The starting design is an 87-residue helical minibinder that lies against a two-component system response regulator from Sphingomonadaceae, possibly a single domain of that protein. All structures and binding effects here are computed rather than measured, so they may be mistaken.

Target: MRRGGTVTTAKSIAIVDDDRLIRSSAASLMRSFGIAASTFESAEAFLAADAKEFACIISDVQMGGMSGLDLQDELNRRRISTPLILITAYPTDRLKDRALAGGARYFLEKPWSVDDLLVCLEEIMGPLS

Starting design: MLSRESKRKILNIMFKFLLAVHEYFKKKGLSEEPIEEFVKIFVKVAESGKDTLELAKQFIKLGIKYVSYSSKLRELAKELKKEVEKQ

A model of the two together, with the target as the first chain:
Amino acid sequence: MRRGGTVTTAKSIAIVDDDRLIRSSAASLMRSFGIAASTFESAEAFLAADAKEFACIISDVQMGGMSGLDLQDELNRRRISTPLILITAYPTDRLKDRALAGGARYFLEKPWSVDDLLVCLEEIMGPLS
Amino acid sequence: MLSRESKRKILNIMFKFLLAVHEYFKKKGLSEEPIEEFVKIFVKVAESGKDTLELAKQFIKLGIKYVSYSSKLRELAKELKKEVEKQ
Repeated sequence: MRRGGTVTTAKSIAIVDDDRLIRSSAASLMRSFGIAASTFESAEAFLAADAKEFACIISDVQMGGMSGLDLQDELNRRRISTPLILITAYPTDRLKDRALAGGARYFLEKPWSVDDLLVCLEEIMGPLS
Repeated sequence: MLSRESKRKILNIMFKFLLAVHEYFKKKGLSEEPIEEFVKIFVKVAESGKDTLELAKQFIKLGIKYVSYSSKLRELAKELKKEVEKQ
């Protein structure tokens, strides 16, 4: 059954990181590849928005307040299936296993490359140009 | 004008350097003021197709001050310089 109107509206991605400088840099990087990005300074701020509006969520794990893993748990509780990419400077096998078991689409360690992130985003959103 | 592929390579190296130097400063509790300067240049390159090579040279000049902090930063600075010099 076809839903009304054109369904190919480009959705933005959400970037969740409590570091202003990283949020700014990541958003500018995404825009340079034609990807609209909204930034959120905390998981709480992100959860106040409508998570379903985004094609993908990119979140740091270590944040003040709710962690990226706490965000993952809340998205699962709300049954929100928006793809989640978790990023950390402190990867461990336990953290990775927990993230993937909780449904994270990708688990990346810092410093991640632009190319690696773009591959992940193309798999989630389709060809980016 | 710089090719899309060349700009992407330059942005990738700059971003990795920015992340690495930021993590070092964060771990050591150092002032973030120098990181803000890296971010300003990076944002200009990412959002403008104009002056990418000149801005990348400014980024390299700023980054040289910090290459002694780790082998990763030294390698990234060398890689960026090499990529800029190809143009």

The binder's first helix runs from the target's Phe33 and Asp115, past the loop spanning Lys110 to Ser113, to Asp19. Its second helix lies along the target helix carrying Arg20, Leu21, Ser25, Ser28 and Arg31. Each mutant is compared with the reference, the best design so far, which is initially this one.

## Ala46Leu

The binder's Ala46, in the second helix, rests against the target's Ser28. Is binding lost with Ala46Leu? Yes, predicted binding declines. Leucine reaches the target's Leu29 and Ser32 as well, but the binder's neighboring Glu47 loses its hold on Ser28 and Arg31. The extra bulk probably displaces those useful contacts.

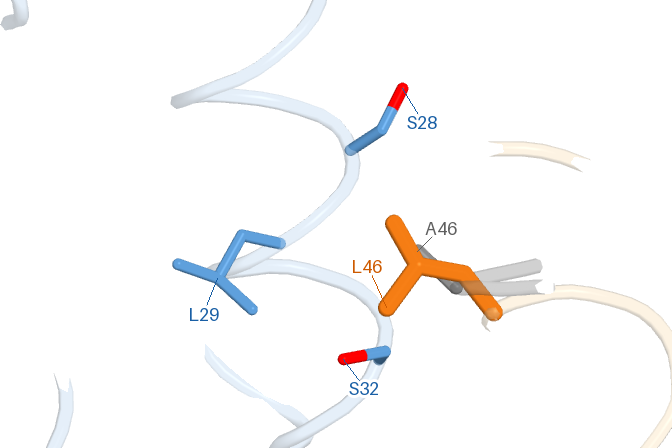
Ala46Leu beside Ser28, Leu29 and Ser32, with the old side chain gray, the new one orange and the target's residues blue. The close-ups each come from a single predicted structure, whose polar contacts are dashed; some don't hold up in repeat predictions, and the text doesn't count them.

## Lys16Arg

In the binder's first helix, Lys16 touches the target's Ser113. Will the target be bound less tightly after Lys16Arg? No, it is predicted to be held about equally tightly. Arginine adds contact with the target's Pro111, but one long, positive side chain seems much like another here.

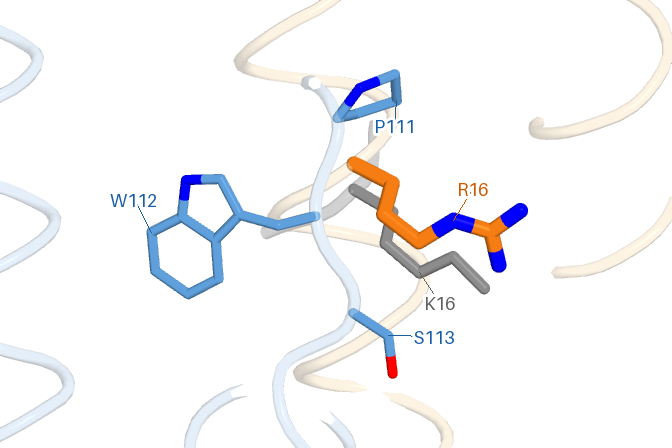
Lys16Arg with the target's Pro111, Trp112 and Ser113.

## Lys72Gln

From the binder's fourth helix, Lys72 leans on the target's Pro111. Might Lys72Gln make this a weaker binder? Not weaker, just equivalent in the prediction. Glutamine keeps the contact, which evidently needs no positive charge.

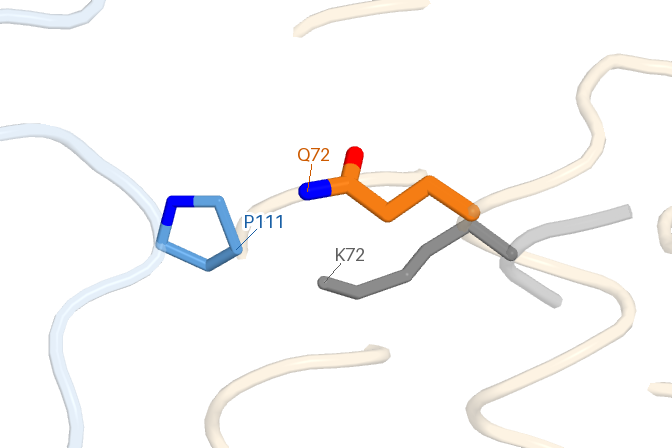
Lys72Gln next to the target's Pro111.

## Glu32Tyr

The binder's Glu32, in the second helix, sits near the target's Asp19, which is also negative. Does Glu32Tyr strengthen the binder's hold? No, computed binding stays roughly where it was. Tyrosine removes the like-charge pairing and meets the target's Leu21, so the repulsion was perhaps mild to begin with.

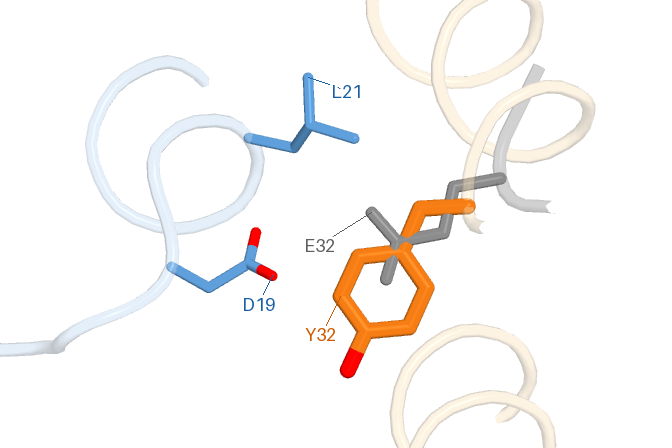
Glu32Tyr with the target's Asp19 and Leu21.

## Glu47Asp

Further along that helix, the binder's Glu47 touches and hydrogen-bonds to the target's Ser28 and forms a salt bridge with Arg31. Would Glu47Asp make the binder better? Probably not; predicted binding looks unchanged. The shorter aspartate gives up the packing but keeps the hydrogen bond and salt bridge, which likely matter more.

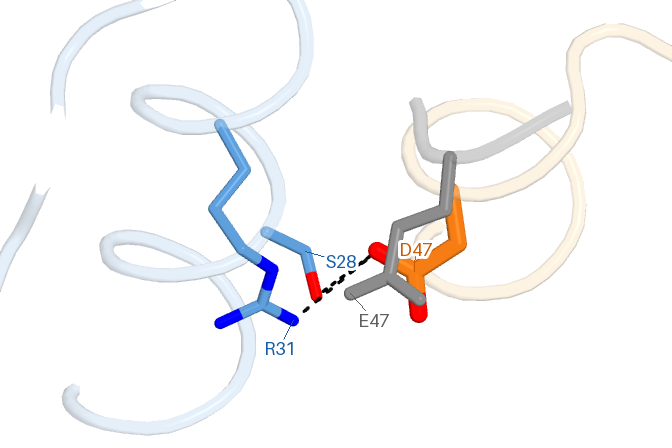
Glu47Asp with the target's Ser28 and Arg31.

## Glu47Met

The reference still has Glu47 paired with the target's Ser28 and Arg31. Is the Glu47Met mutant predicted to bind more strongly? No, it appears to bind more weakly. Methionine lies against both residues but makes neither the hydrogen bond nor the salt bridge. Together with the aspartate result, this suggests that the carboxylate is what counts.

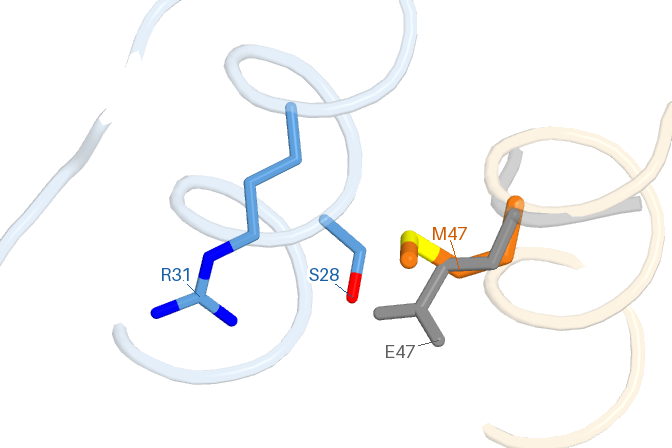
Glu47Met beside the target's Ser28 and Arg31.

## His22Ser

The binder's His22, in the first helix, hydrogen-bonds to the target's Asp19 and nestles against it and Ile22. Is binding lost with His22Ser? No, the model has it preserved. Serine only grazes those residues, but the binder's Lys26 now forms a salt bridge with Asp19, which may compensate.

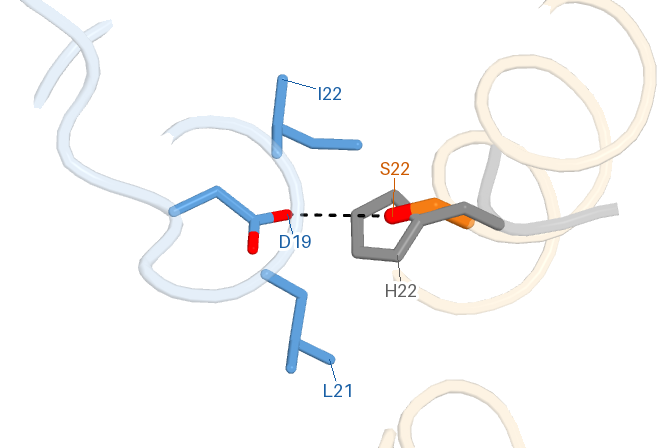
His22Ser with the target's Asp19, Leu21 and Ile22.

## Glu23Ser

Next door, the binder's Glu23 makes a salt bridge with the target's Lys110. Will the target be bound less tightly after Glu23Ser? No, about as tightly, by prediction. Serine finds no lasting partner, so the bridge seems dispensable, as charge pairs exposed to water often are.

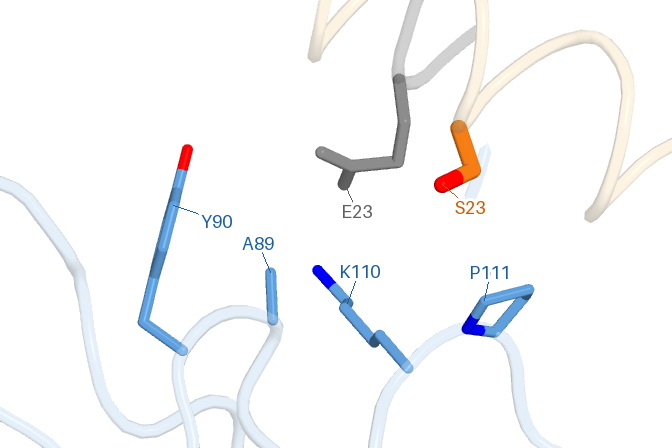
Glu23Ser with the target's Ala89, Tyr90, Lys110 and Pro111.

## Glu32Asp

We return to the binder's Glu32, close to the target's negative Asp19. Could you tell me whether Glu32Asp makes a weaker binder? Not weaker; the prediction is about the same. Aspartate touches the target's Leu21 and no longer crowds Asp19. With tyrosine also making little difference, this position looks permissive.

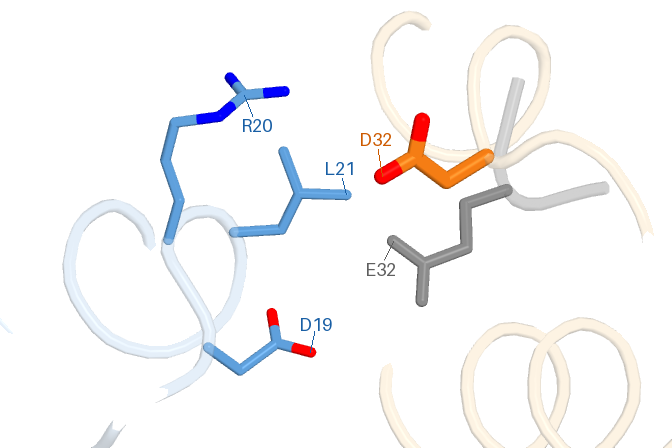
Glu32Asp near the target's Asp19, Arg20 and Leu21.

## Phe15Gly

The binder's Phe15, in the first helix, sits among the target's Ser25, Ala26, Leu29 and Trp112. Does Phe15Gly strengthen the binder's grip? No, predicted binding gets far weaker. Glycine keeps none of these contacts, and new ones from the binder's His22 and Lys26 do not make up for them. Removing the ring probably empties a largely hydrophobic pocket, and glycine may also loosen the helix.

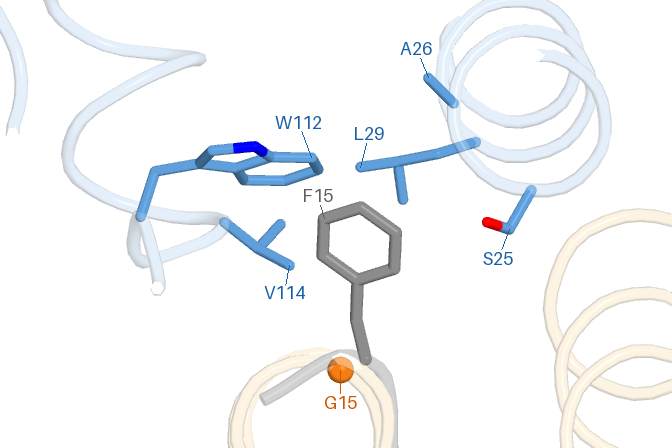
Phe15Gly amid the target's Ser25, Ala26, Leu29, Trp112 and Val114.

## Phe42Val

The binder's Phe42, in the second helix, covers the target's Ser25 and Leu29. Would Phe42Val improve the binder? Probably not; computed binding looks unchanged. Valine makes no consistent target contact, and the binder's Glu47 loses its salt bridge. However, the binder's Leu11 now reaches the target's Leu29, perhaps standing in for the ring.

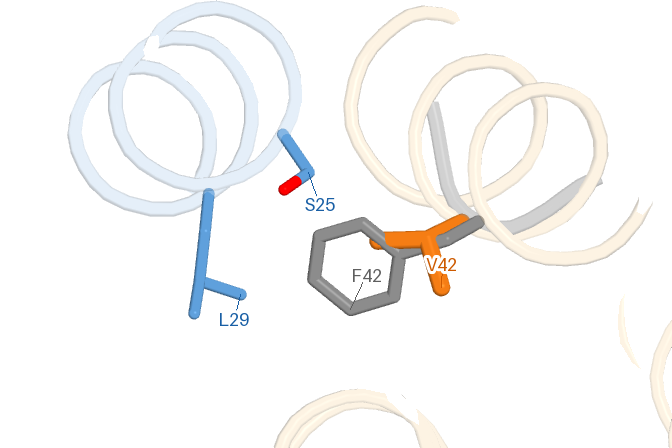
Phe42Val with the target's Ser25 and Leu29.

## Lys16Glu

The binder's Lys16 still rests on the target's Ser113. Is the charge-reversed Lys16Glu mutant predicted to bind more strongly? Yes, much more strongly, and it becomes the reference.

Glutamate packs against the target's Val114 and hydrogen-bonds to its backbone. Val114 begins a helix, where free backbone NH groups welcome a negative acceptor, something neither lysine nor arginine offers. That plausibly explains the gain. Elsewhere, the binder's Leu18 meets the target's Ser25, while its Asn12 gives up a hydrogen bond to Val114 and its Arg8 loses the salt bridge with the target's Asp115.

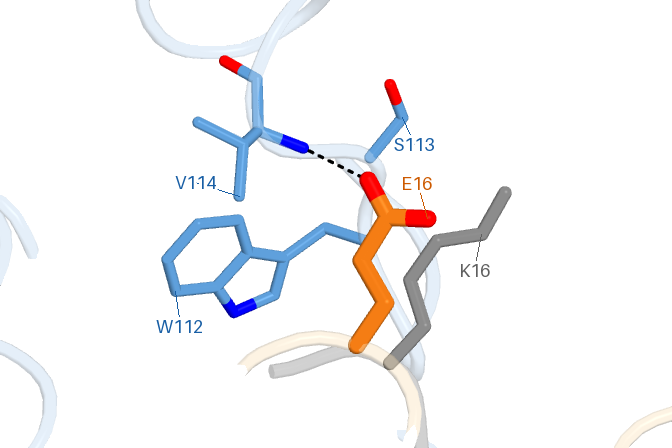
Lys16Glu with the target's Trp112, Ser113 and Val114.

## Leu19Gln

In this new reference, the binder's Leu19, in the first helix, lies against the target's Trp112. Is binding lost with Leu19Gln? Yes, it is predicted to decline. Glutamine touches the target's Pro111 and hydrogen-bonds to Trp112, including its backbone. But the binder's Glu16 lets go of Val114, while its Arg8 and Asn12 resume their earlier bonds. New hydrogen bonds apparently do not repay burying a polar group in place of leucine.

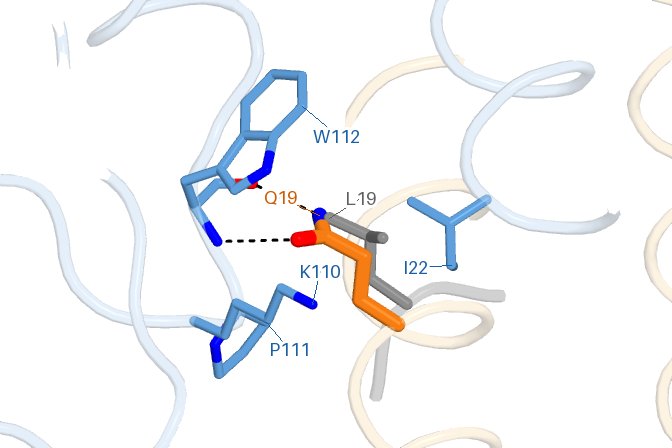
Leu19Gln with the target's Ile22, Lys110, Pro111 and Trp112.

## Glu47Asp alongside Glu16

The binder's Glu47 still engages the target's Ser28 and Arg31. With Glu16 present, will the target be bound less tightly after Glu47Asp? No, more tightly, according to the model, and the reference now carries both substitutions. As before, aspartate keeps the hydrogen bond and salt bridge and sheds the packing. The contacts do not explain why it helps only now; Glu16 may have subtly changed how the binder sits.

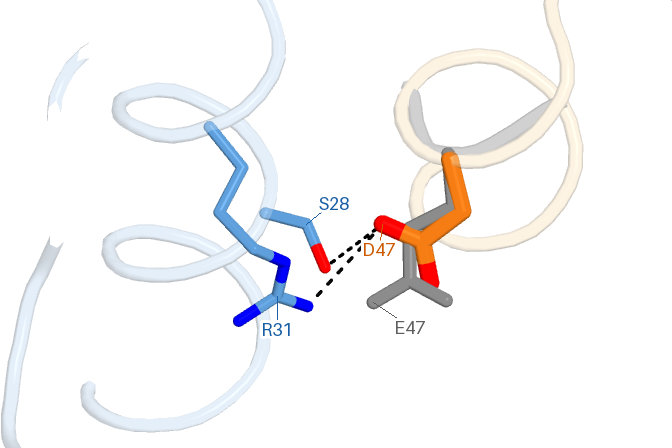
Glu47Asp shown with the target's Ser28 and Arg31.

## Ala20Val

The binder's Ala20, in the first helix, now touches the target's Pro111. Might Ala20Val make this a weaker binder? Yes, a weaker one is predicted. Valine keeps that contact, but the binder's Arg8 and Leu18 lose packing against the target's Ser32 and Ser25, respectively. The branched side chain may nudge the whole helix out of place.

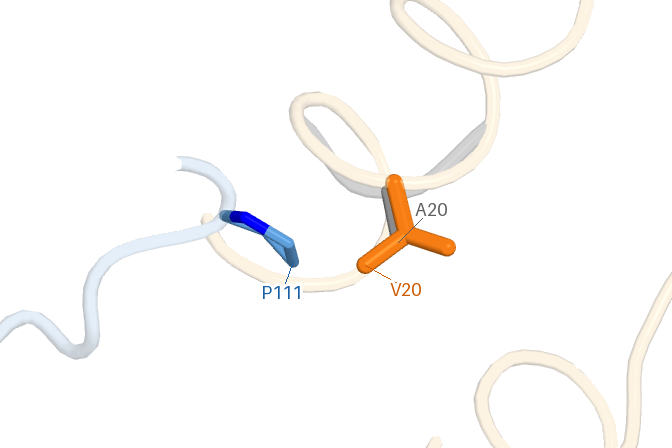
Ala20Val against the target's Pro111.

## Leu19Gln alongside Glu16 and Asp47

Here the binder's Leu19 contacts both Pro111 and Trp112 of the target. Does Leu19Gln strengthen the hold in this setting? No, modelled binding gets far weaker. Glutamine again hydrogen-bonds to Trp112, while the binder's Arg8 abandons the target's Ser32 for Asp115. Both attempts suggest that this spot prefers a nonpolar side chain, and that changing it disturbs contacts along the helix.

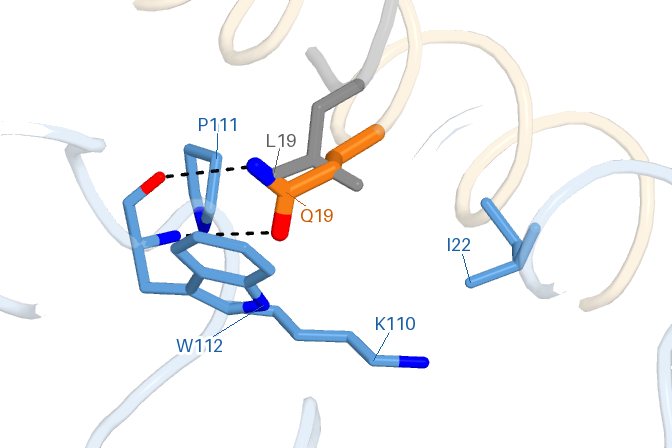
Leu19Gln among the target's Ile22, Lys110, Pro111 and Trp112.

## Phe42His

The binder's Phe42 still lies over the target's Ser25 and Leu29. Would Phe42His make the binder better? Probably not; predicted binding looks worse. Histidine keeps both contacts and adds a hydrogen bond to Ser25, and the binder's Leu11, Leu19 and Val43 gain packing. Since valine was tolerated, albeit in an earlier reference, the likely cost is placing a polar ring against the target's Leu29.

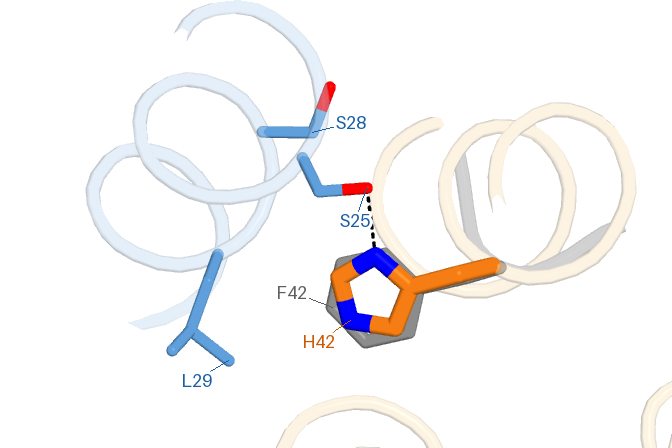
Phe42His with the target's Ser25, Ser28 and Leu29.

## What this target wants

The best design carries Lys16Glu and Glu47Asp. It is predicted to bind far better than the start, and its interface is modelled with confidence.

Final design: MLSRESKRKILNIMFEFLLAVHEYFKKKGLSEEPIEEFVKIFVKVADSGKDTLELAKQFIKLGIKYVSYSSKLRELAKELKKEVEKQ

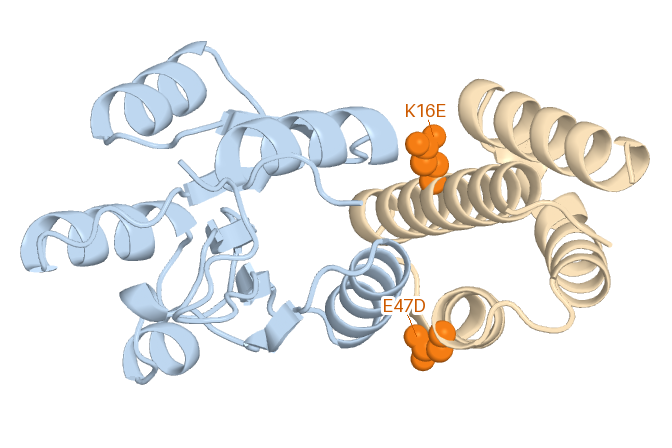
The final complex, with the target pale blue, the binder pale orange and the side chains that differ from the start as orange spheres.

The predictions favor a hydrophobic center, with the binder's Phe15 filling the pocket by the target's Leu29 and Trp112, its Leu19 against Pro111 and Trp112, and a nonpolar residue at binder position 42. Around that center they favor acidic side chains: glutamate at binder position 16 for the target's Val114 backbone, and aspartate at 47, once Glu16 is present, for the target's Ser28 and Arg31. Binder positions 22, 23, 32 and 72 tolerate the substitutions tried.

The predictions argue against removing the binder's Phe15 ring or the acid at 47, enlarging its alanines at 20 and 46, and trading nonpolar packing at 19 or 42 for extra hydrogen bonds.